# A nanobody at the helical face of a DALR anticodon-binding domain

A glutamate stands out from one helix of the site, where an arginine and a phenylalanine from different loops of the starting nanobody meet it. It belongs to the target, a DALR anticodon-binding domain-containing protein from Ichthyocystis, whose sequence here may be a single domain. All structures are computed rather than measured, as is every judgment that a substitution raises, lowers or preserves binding.

Target: PTSRVLLVHIAEFPDVLKKCSEELSPHALTHYLKELAAVFHGFYNAERVLSDDSIMRSIRMRIVMTTQQVLRTGFKILGISAPKQM

Starting nanobody: QVQLQESGGGLVQAGGSLRLSCAASGGDIRLYNMGWFRQAPGKEREFVAASRRGNVGTYYADSVRGRFTISRDNAKNTVYLEMNSLKPEDTAVYYCAALRRFSENLDPPSEYDFWGQGTQVTVSS

Backbone model:
Amino acid sequence: PTSRVLLVHIAEFPDVLKKCSEELSPHALTHYLKELAAVFHGFYNAERVLSDDSIMRSIRMRIVMTTQQVLRTGFKILGISAPKQM
Amino acid sequence: QVQLQESGGGLVQAGGSLRLSCAASGGDIRLYNMGWFRQAPGKEREFVAASRRGNVGTYYADSVRGRFTISRDNAKNTVYLEMNSLKPEDTAVYYCAALRRFSENLDPPSEYDFWGQGTQVTVSS
Repeated sequence: PTSRVLLVHIAEFPDVLKKCSEELSPHALTHYLKELAAVFHGFYNAERVLSDDSIMRSIRMRIVMTTQQVLRTGFKILGISAPKQM
Repeated sequence: QVQLQESGGGLVQAGGSLRLSCAASGGDIRLYNMGWFRQAPGKEREFVAASRRGNVGTYYADSVRGRFTISRDNAKNTVYLEMNSLKPEDTAVYYCAALRRFSENLDPPSEYDFWGQGTQVTVSS
């Protein structure tokens, strides 16, 4: 369900990074991260009302941690590329 | 690989309404960005509407905004295009398209990997 959409999106992160590096353009990464955050939000809200199966909880935890790492890594890259804020 | 089949086209008077359906098989539409395109005789295929996977956005060509609505029914694995206030200029073959990967811009037909065969919509004045 929503976890499959999120996982497909996460898997594209390396390709998006490669494209941004080759074109020296951060806007594709920005759009990617914005969509990842929106898809993650939908996943997180939907999955909190699903069954309490312990296997599914472990899978959800791994998905959450991976998503957060991709977001953290992506925003760090944007911070290096963006003008100094303030 | 996903296969797409459009239906619901036909002849309608100006001002009328039609709903197009795009039934998918061999793939789950939830994993795809879905688009509707149209092609009038002698013209290039043009963007009509798109729905991003994950319900994170819908987009419309300016010529149809406010008149057309794209939607999904995940249980039926089907995408719809609700067309209201139809004009003779809307006459075209309408195509459903699918794209599994991230793309910043869903407007170009070249972004989409899978296409249906199309359904004819004719709007008479």

Residues are numbered sequentially along each chain, not by an antibody scheme. Each step alters the working design, meaning the best binder so far, and is compared with it.

## The three loops against the target's helices

How would F102L change the interaction, given that F102 in CDR3 lies against target V16, H31, Y32 and E35 and makes a backbone hydrogen bond to target E12?

It is predicted to weaken it, so F102 stays. The variant cannot be placed reliably on the target, which leaves its contacts unknown. Leucine is hydrophobic too, but it probably cannot cover this patch as a broad, flat ring does.

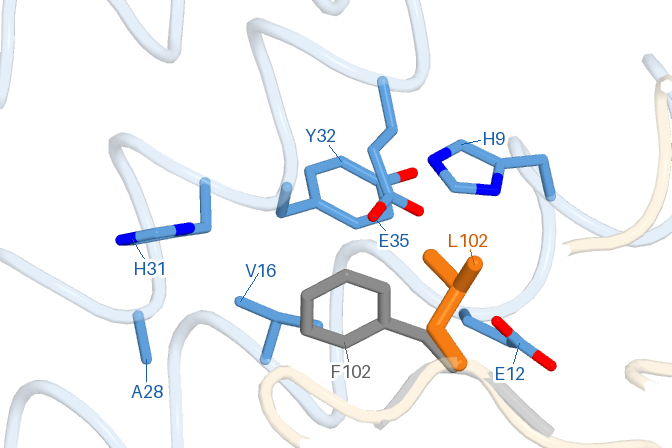
F102L is laid onto the earlier design's pose, with the old side chain gray, the new one orange, and target residues including V16, H31 and Y32 blue. The close-ups each come from a single predicted structure, whose polar contacts are dashed; a bond that most other predictions lack is treated as absent in the text.

In CDR1, L31 rests on target R4 and V5. Is L31W affinity-enhancing, affinity-reducing or neutral?

Affinity-reducing, by prediction, and it is set aside. No dependable binding arrangement emerges. The rigid indole may be too bulky for the space that leucine occupies.

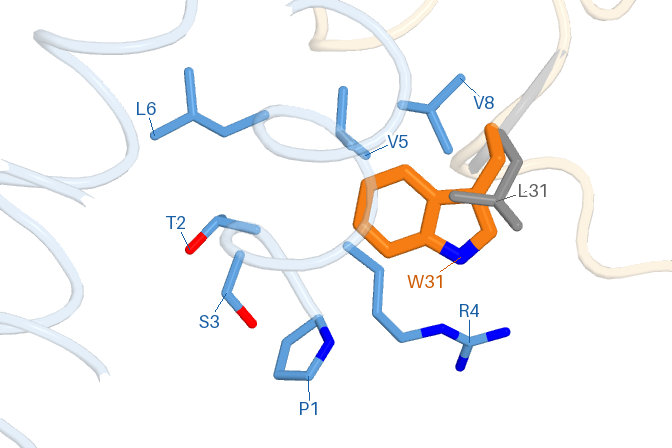
L31W is overlaid on the earlier pose near target R4, V5 and V8.

E104 in CDR3 lies along target H27, A28 and H31. Does E104G leave affinity intact?

No, predicted affinity drops, and E104 remains. How the variant would sit is uncertain. Glycine removes both the side chain's contact surface and its negative charge, and it may also loosen the loop.

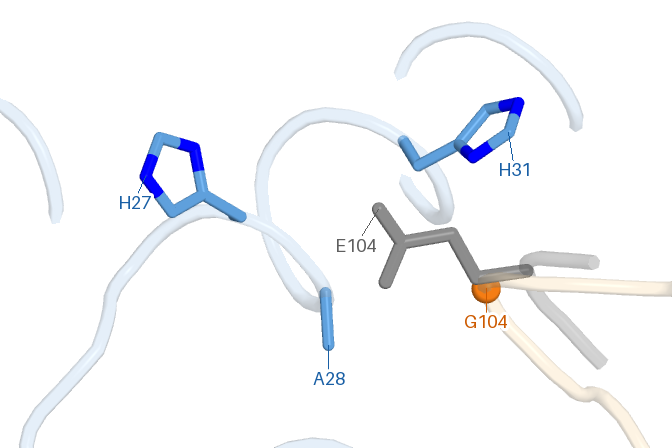
E104G is shown with target H27, A28 and H31.

R53 in CDR2 forms a salt bridge with target E12. How would you describe the impact of R53M on binding?

Most likely negative, as computed, so it is not kept. The model finds no trustworthy placement. Uncharged methionine cannot form the salt bridge and apparently offers too little in exchange.

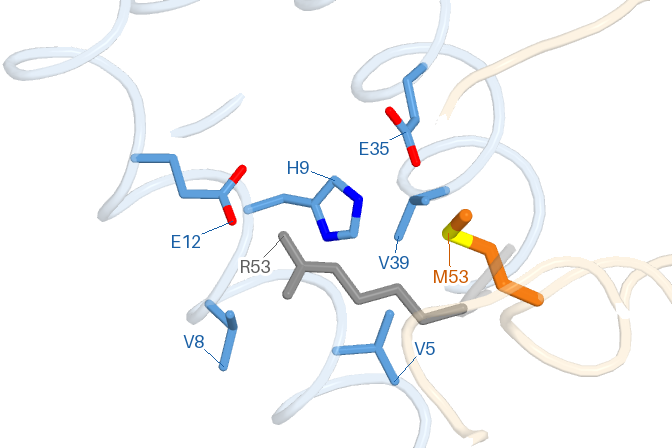
R53M appears among target V5, V8, H9 and E12.

What would L31Q do to the interaction, putting an amide where the binder's leucine meets target R4 and V5?

It is expected to weaken it, and L31 stays. The bound arrangement is unresolved. Polar glutamine is plausibly a poor partner for valine and the hydrocarbon stem of arginine.

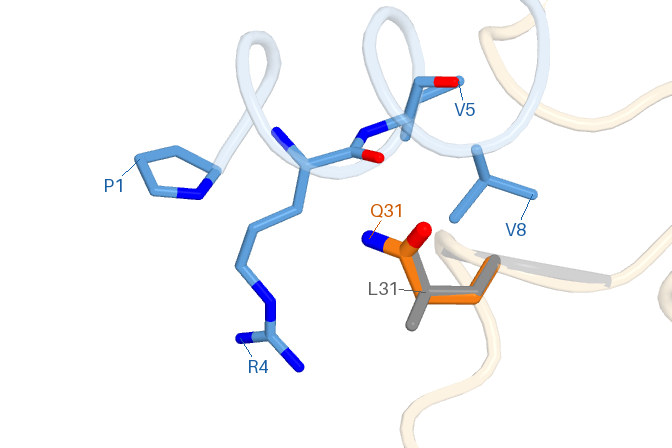
L31Q is laid onto the earlier pose beside target P1, R4, V5 and V8.

How should E104N be classed, which puts a shorter, neutral side chain at the binder's contact with target H27, A28 and H31?

As affinity-reducing in the prediction, so the working design is unchanged. There is no reliable complex to inspect. Asparagine can still hydrogen-bond, so this result and the glycine one together suggest that a negative charge is useful near these histidines.

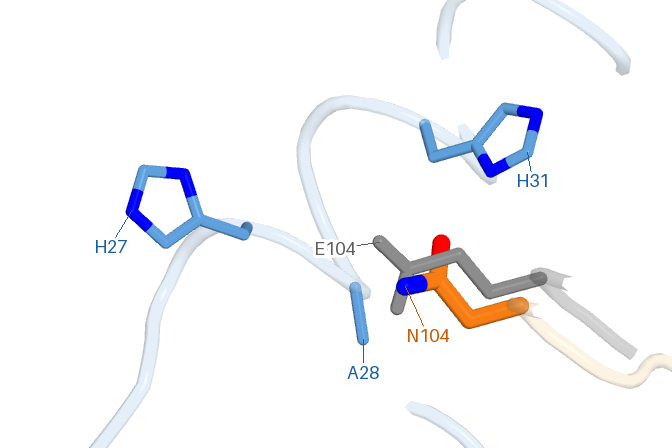
E104N is drawn next to target H27, A28 and H31.

Is affinity preserved by R53L/F102K, which replaces both the binder's salt bridge to target E12 and its ring against target V16, H31, Y32 and E35?

No, computed affinity falls, and neither substitution is carried forward. The variant has no convincing position on the target. Losing the charge pair could be costly, as could putting lysine on a partly nonpolar patch, but this step cannot separate the two.

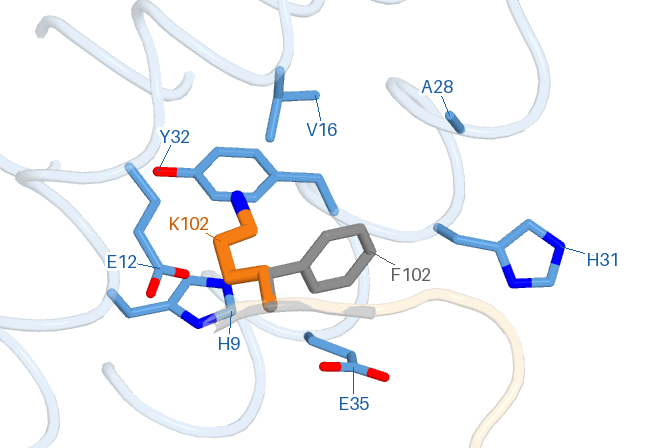
F102K is overlaid on the earlier pose among target E12, V16, H31, Y32 and E35.

What is the impact of R53L alone, in place of the arginine that pairs with target E12?

Negative, the prediction says, and R53 remains. Again the placement is uncertain. Leucine is thus unfavorable even without F102K, probably because, like methionine, it gives up the salt bridge without making up for it.

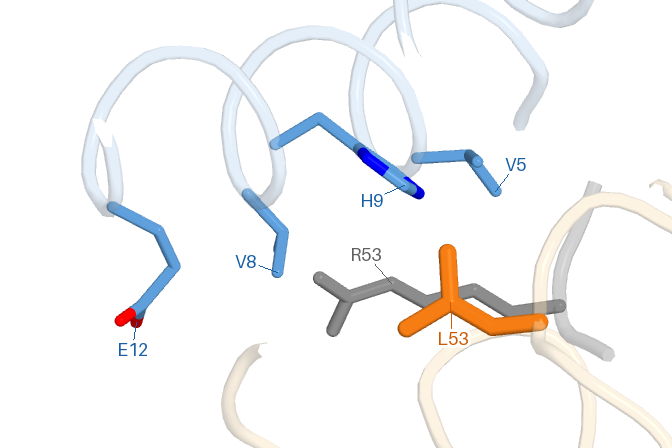
R53L is shown with target V5, V8, H9 and E12.

How would L31R, at the CDR1 contact with target R4 and V5, alter the interaction?

It would weaken it, as modelled, and it is dropped. No clear binding mode is found. A positive charge this close to target R4 may be repelled, and arginine also lacks leucine's compact nonpolar tip.

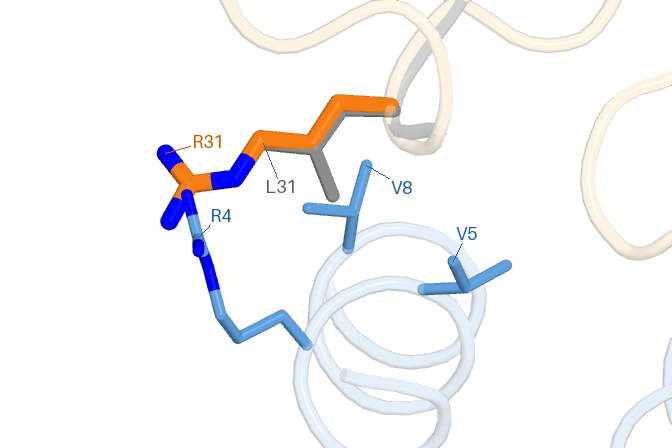
L31R appears beside target R4, V5 and V8.

Does L31P, replacing that same leucine against target R4 and V5, count as enhancing, reducing or neutral?

It counts as reducing predicted affinity, so L31 is retained. The new contacts cannot be read with confidence. Proline is nonpolar, but it has less reach and restricts the backbone. Taken together, the substitutions here suggest that leucine's size and shape matter along with its hydrophobicity.

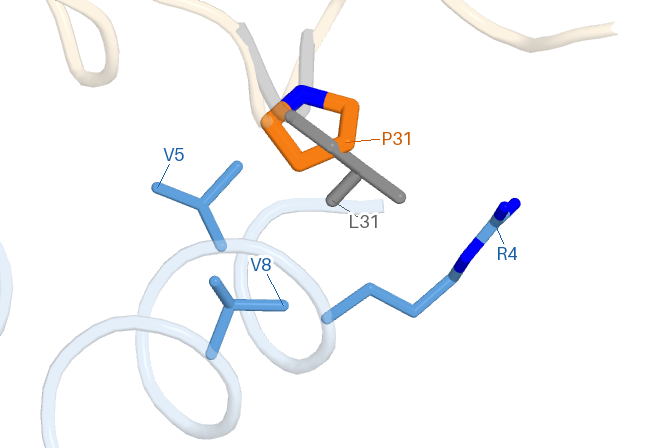
L31P is drawn with target R4, V5 and V8.

## CDR2 and CDR3 among the glutamates and histidines

In CDR2, R52 lies against target E35 and forms a salt bridge with it, while G54 only grazes target V5. Does R52P/G54S leave affinity intact?

Yes, predicted affinity is about the same, and with no gain the working design stays as it is. P52 hardly reaches target E35, but S54 now sits against that glutamate, and binder E104 gains a hydrogen bond to the backbone of target A28. These additions may offset the lost salt bridge, though neither substitution is tested alone.

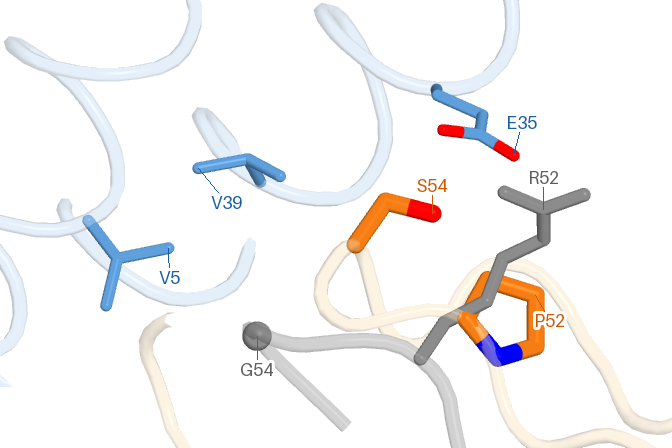
R52P/G54S is shown with target V5, E35 and V39.

How would you describe the impact of G54T/E104D, given that binder G54 skims target V5 and binder E104 contacts target H27, A28 and H31?

Most likely positive: predicted binding improves, and both substitutions enter the working design. T54 hydrogen-bonds to target E35 and fits against it and target V39. D104 keeps the contact with target A28 and hydrogen-bonds to target H31.

Threonine offers a hydroxyl and a methyl group, which seems to suit a glutamate next to a valine. Aspartate is about the size of asparagine but keeps the negative charge. Because the two substitutions arrive together, neither can be given the credit.

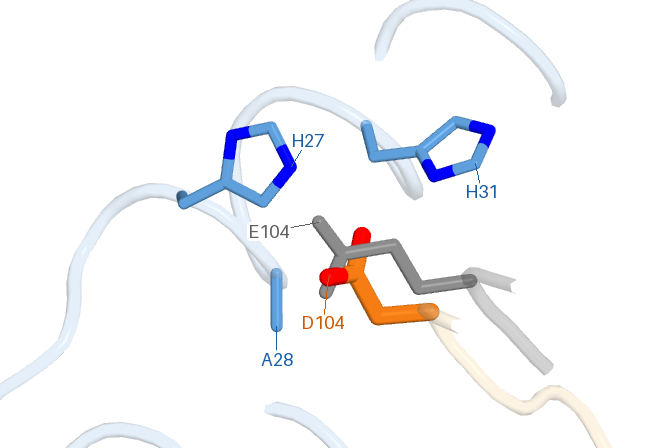
E104D appears with target H27, A28 and H31.

In this new working design, R53 still pairs with target E12. How would R53Q change the interaction?

It is predicted to weaken it greatly, and it is discarded. The model gives no dependable picture of the complex. Glutamine cannot reproduce the charge pair, and its flexible amide side chain presumably adds little packing in return.

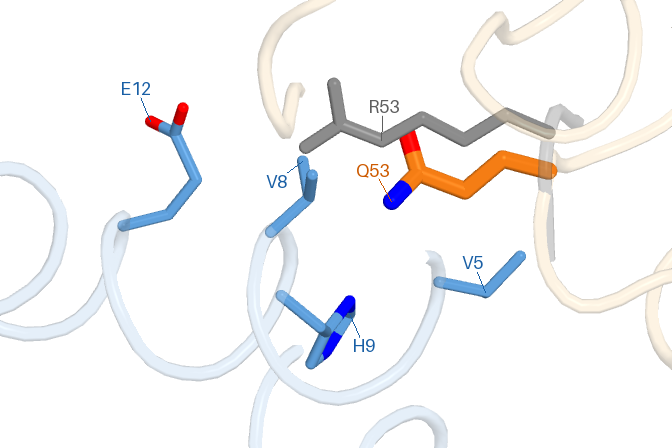
R53Q is drawn near target V5, V8, H9 and E12.

Is R53Y, which puts a phenol ring in place of the binder's salt bridge to target E12, enhancing, reducing or neutral?

Affinity-enhancing, as computed, and Y53 joins the working design. The tyrosine lies against target V8 and H9 and hydrogen-bonds to the histidine. Nearby, binder T54 gains contact with target H9, and binder F102 with target E12.

The salt bridge is therefore replaceable, at least in this design. A rigid ring bearing a hydroxyl probably supplies a combination of packing and hydrogen bonding that methionine, leucine and glutamine do not.

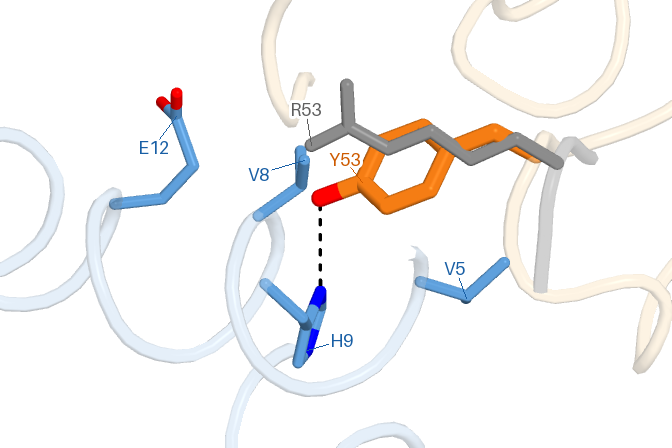
R53Y is shown among target V5, V8, H9 and E12.

Binder F102 now touches target H9, E12, V16, H31 and Y32 and retains its backbone hydrogen bond to E12. Is affinity unchanged by F102Y?

No, modelled affinity drops, so F102 stays. Y102 touches the same residues and hydrogen-bonds to target H31 and the backbone of target Y32, but the bond to E12 disappears. Binder D104 also loses its hydrogen bond to target H31 and forms a salt bridge with target K19. The added hydroxyl may compete for the histidine and shift the loop, so that the new bonds displace more useful ones.

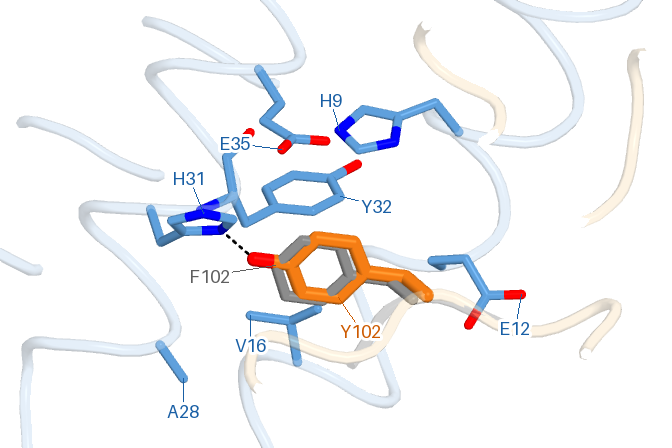
F102Y appears with target H9, E12, V16, H31 and Y32.

## CDR1 at the start of the target chain

D28 in CDR1 makes a salt bridge with target R4. What impact does D28P have on binding?

A strongly negative one, by prediction, and D28 is retained. P28 makes no lasting contact with the target. Over in CDR3, D104 again trades its hydrogen bond to target H31 for a salt bridge with target K19. The lost charge pair with R4 is the likeliest cause, although proline may also distort CDR1.

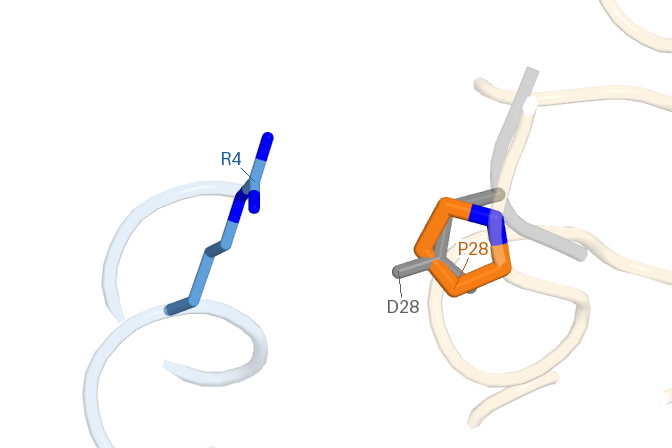
D28P is drawn with target R4.

Binder R30 sits close to target R4, which is also positively charged. How would R30I change the interaction?

It is expected to strengthen it, and I30 is carried forward. The isoleucine settles against target P1. The gain plausibly comes from relieving charge repulsion while adding a nonpolar contact with the proline ring.

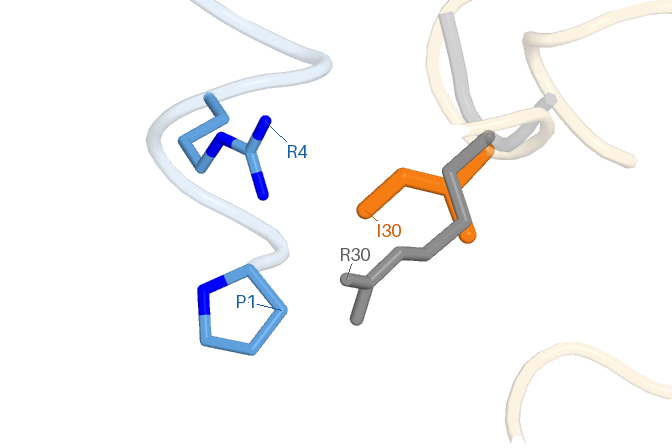
R30I is shown beside target P1 and R4.

## Aromatic side chains near target H31 and E35

How should F102W be classed, which enlarges the binder's ring against target H9, E12, V16, H31 and Y32?

As affinity-enhancing in the prediction, and W102 becomes part of the working design. Tryptophan preserves those contacts and the backbone hydrogen bond to target E12, reaches target A28, and hydrogen-bonds to target E35. The indole probably fills the patch more completely, and its NH appears to find a partner without the rearrangement seen with tyrosine.

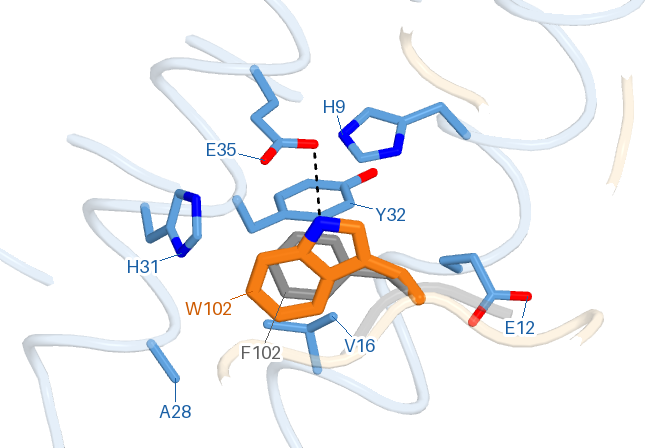
F102W appears among target E12, V16, A28, H31, Y32 and E35.

Y59 in CDR2 only brushes target H31 and E35. Does Y59F leave affinity intact?

Yes, computed affinity is essentially unchanged, and Y59 stays. F59 has no consistent contact with the target, which suggests that the hydroxyl contributes little at this edge of the interface.

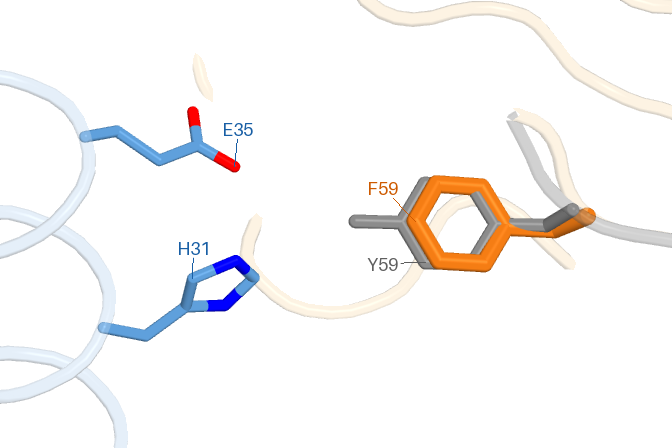
Y59F is drawn with target H31 and E35.

## The whole interface

The best design overall carries R30I/R53Y/G54T/F102W/E104D. It is predicted to bind far better than the starting nanobody, and its interface is modelled with confidence.

Final nanobody: QVQLQESGGGLVQAGGSLRLSCAASGGDIILYNMGWFRQAPGKEREFVAASRYTNVGTYYADSVRGRFTISRDNAKNTVYLEMNSLKPEDTAVYYCAALRRWSDNLDPPSEYDFWGQGTQVTVSS

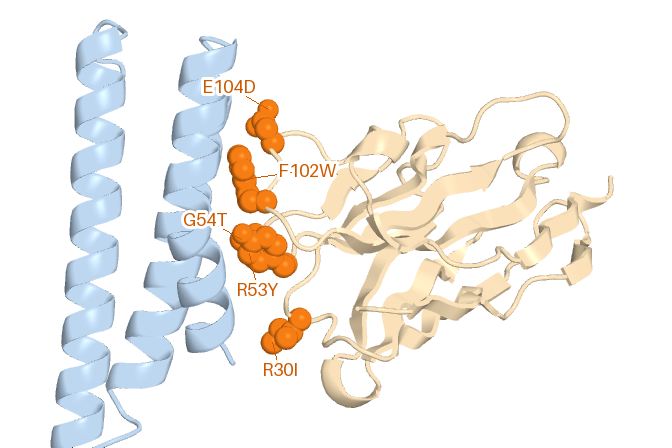
The whole final complex shows the target in pale blue and the binder in pale orange, with side chains that differ from the start as orange spheres.

What does this target want from a binder?

In CDR1, the predictions favor acidic D28 opposite target R4, followed by medium-sized nonpolar residues: I30 against target P1 and V5, and L31 against target R4, V5 and V8. They argue against positive charge near R4, proline at binder position 28, and bulky, polar or backbone-restricting replacements for L31.

In CDR2, they favor side chains that both pack and hydrogen-bond, with Y53 on target H9 and T54 on target E35, although T54 is supported only together with D104. Methionine, leucine and glutamine are best avoided at binder position 53. Binder R52 and V56 also meet target E35, but R52 can be replaced with little predicted change in R52P/G54S, and the hydroxyl of Y59 seems dispensable.

In CDR3, they favor a large aromatic at position 102, best of all tryptophan, which spans the patch around target V16, H31 and Y32 and bonds to target E12 and E35. Leucine and tyrosine both fall short of phenylalanine there. At binder position 104, beside target A28 and H31, they favor an acidic side chain over glycine or asparagine.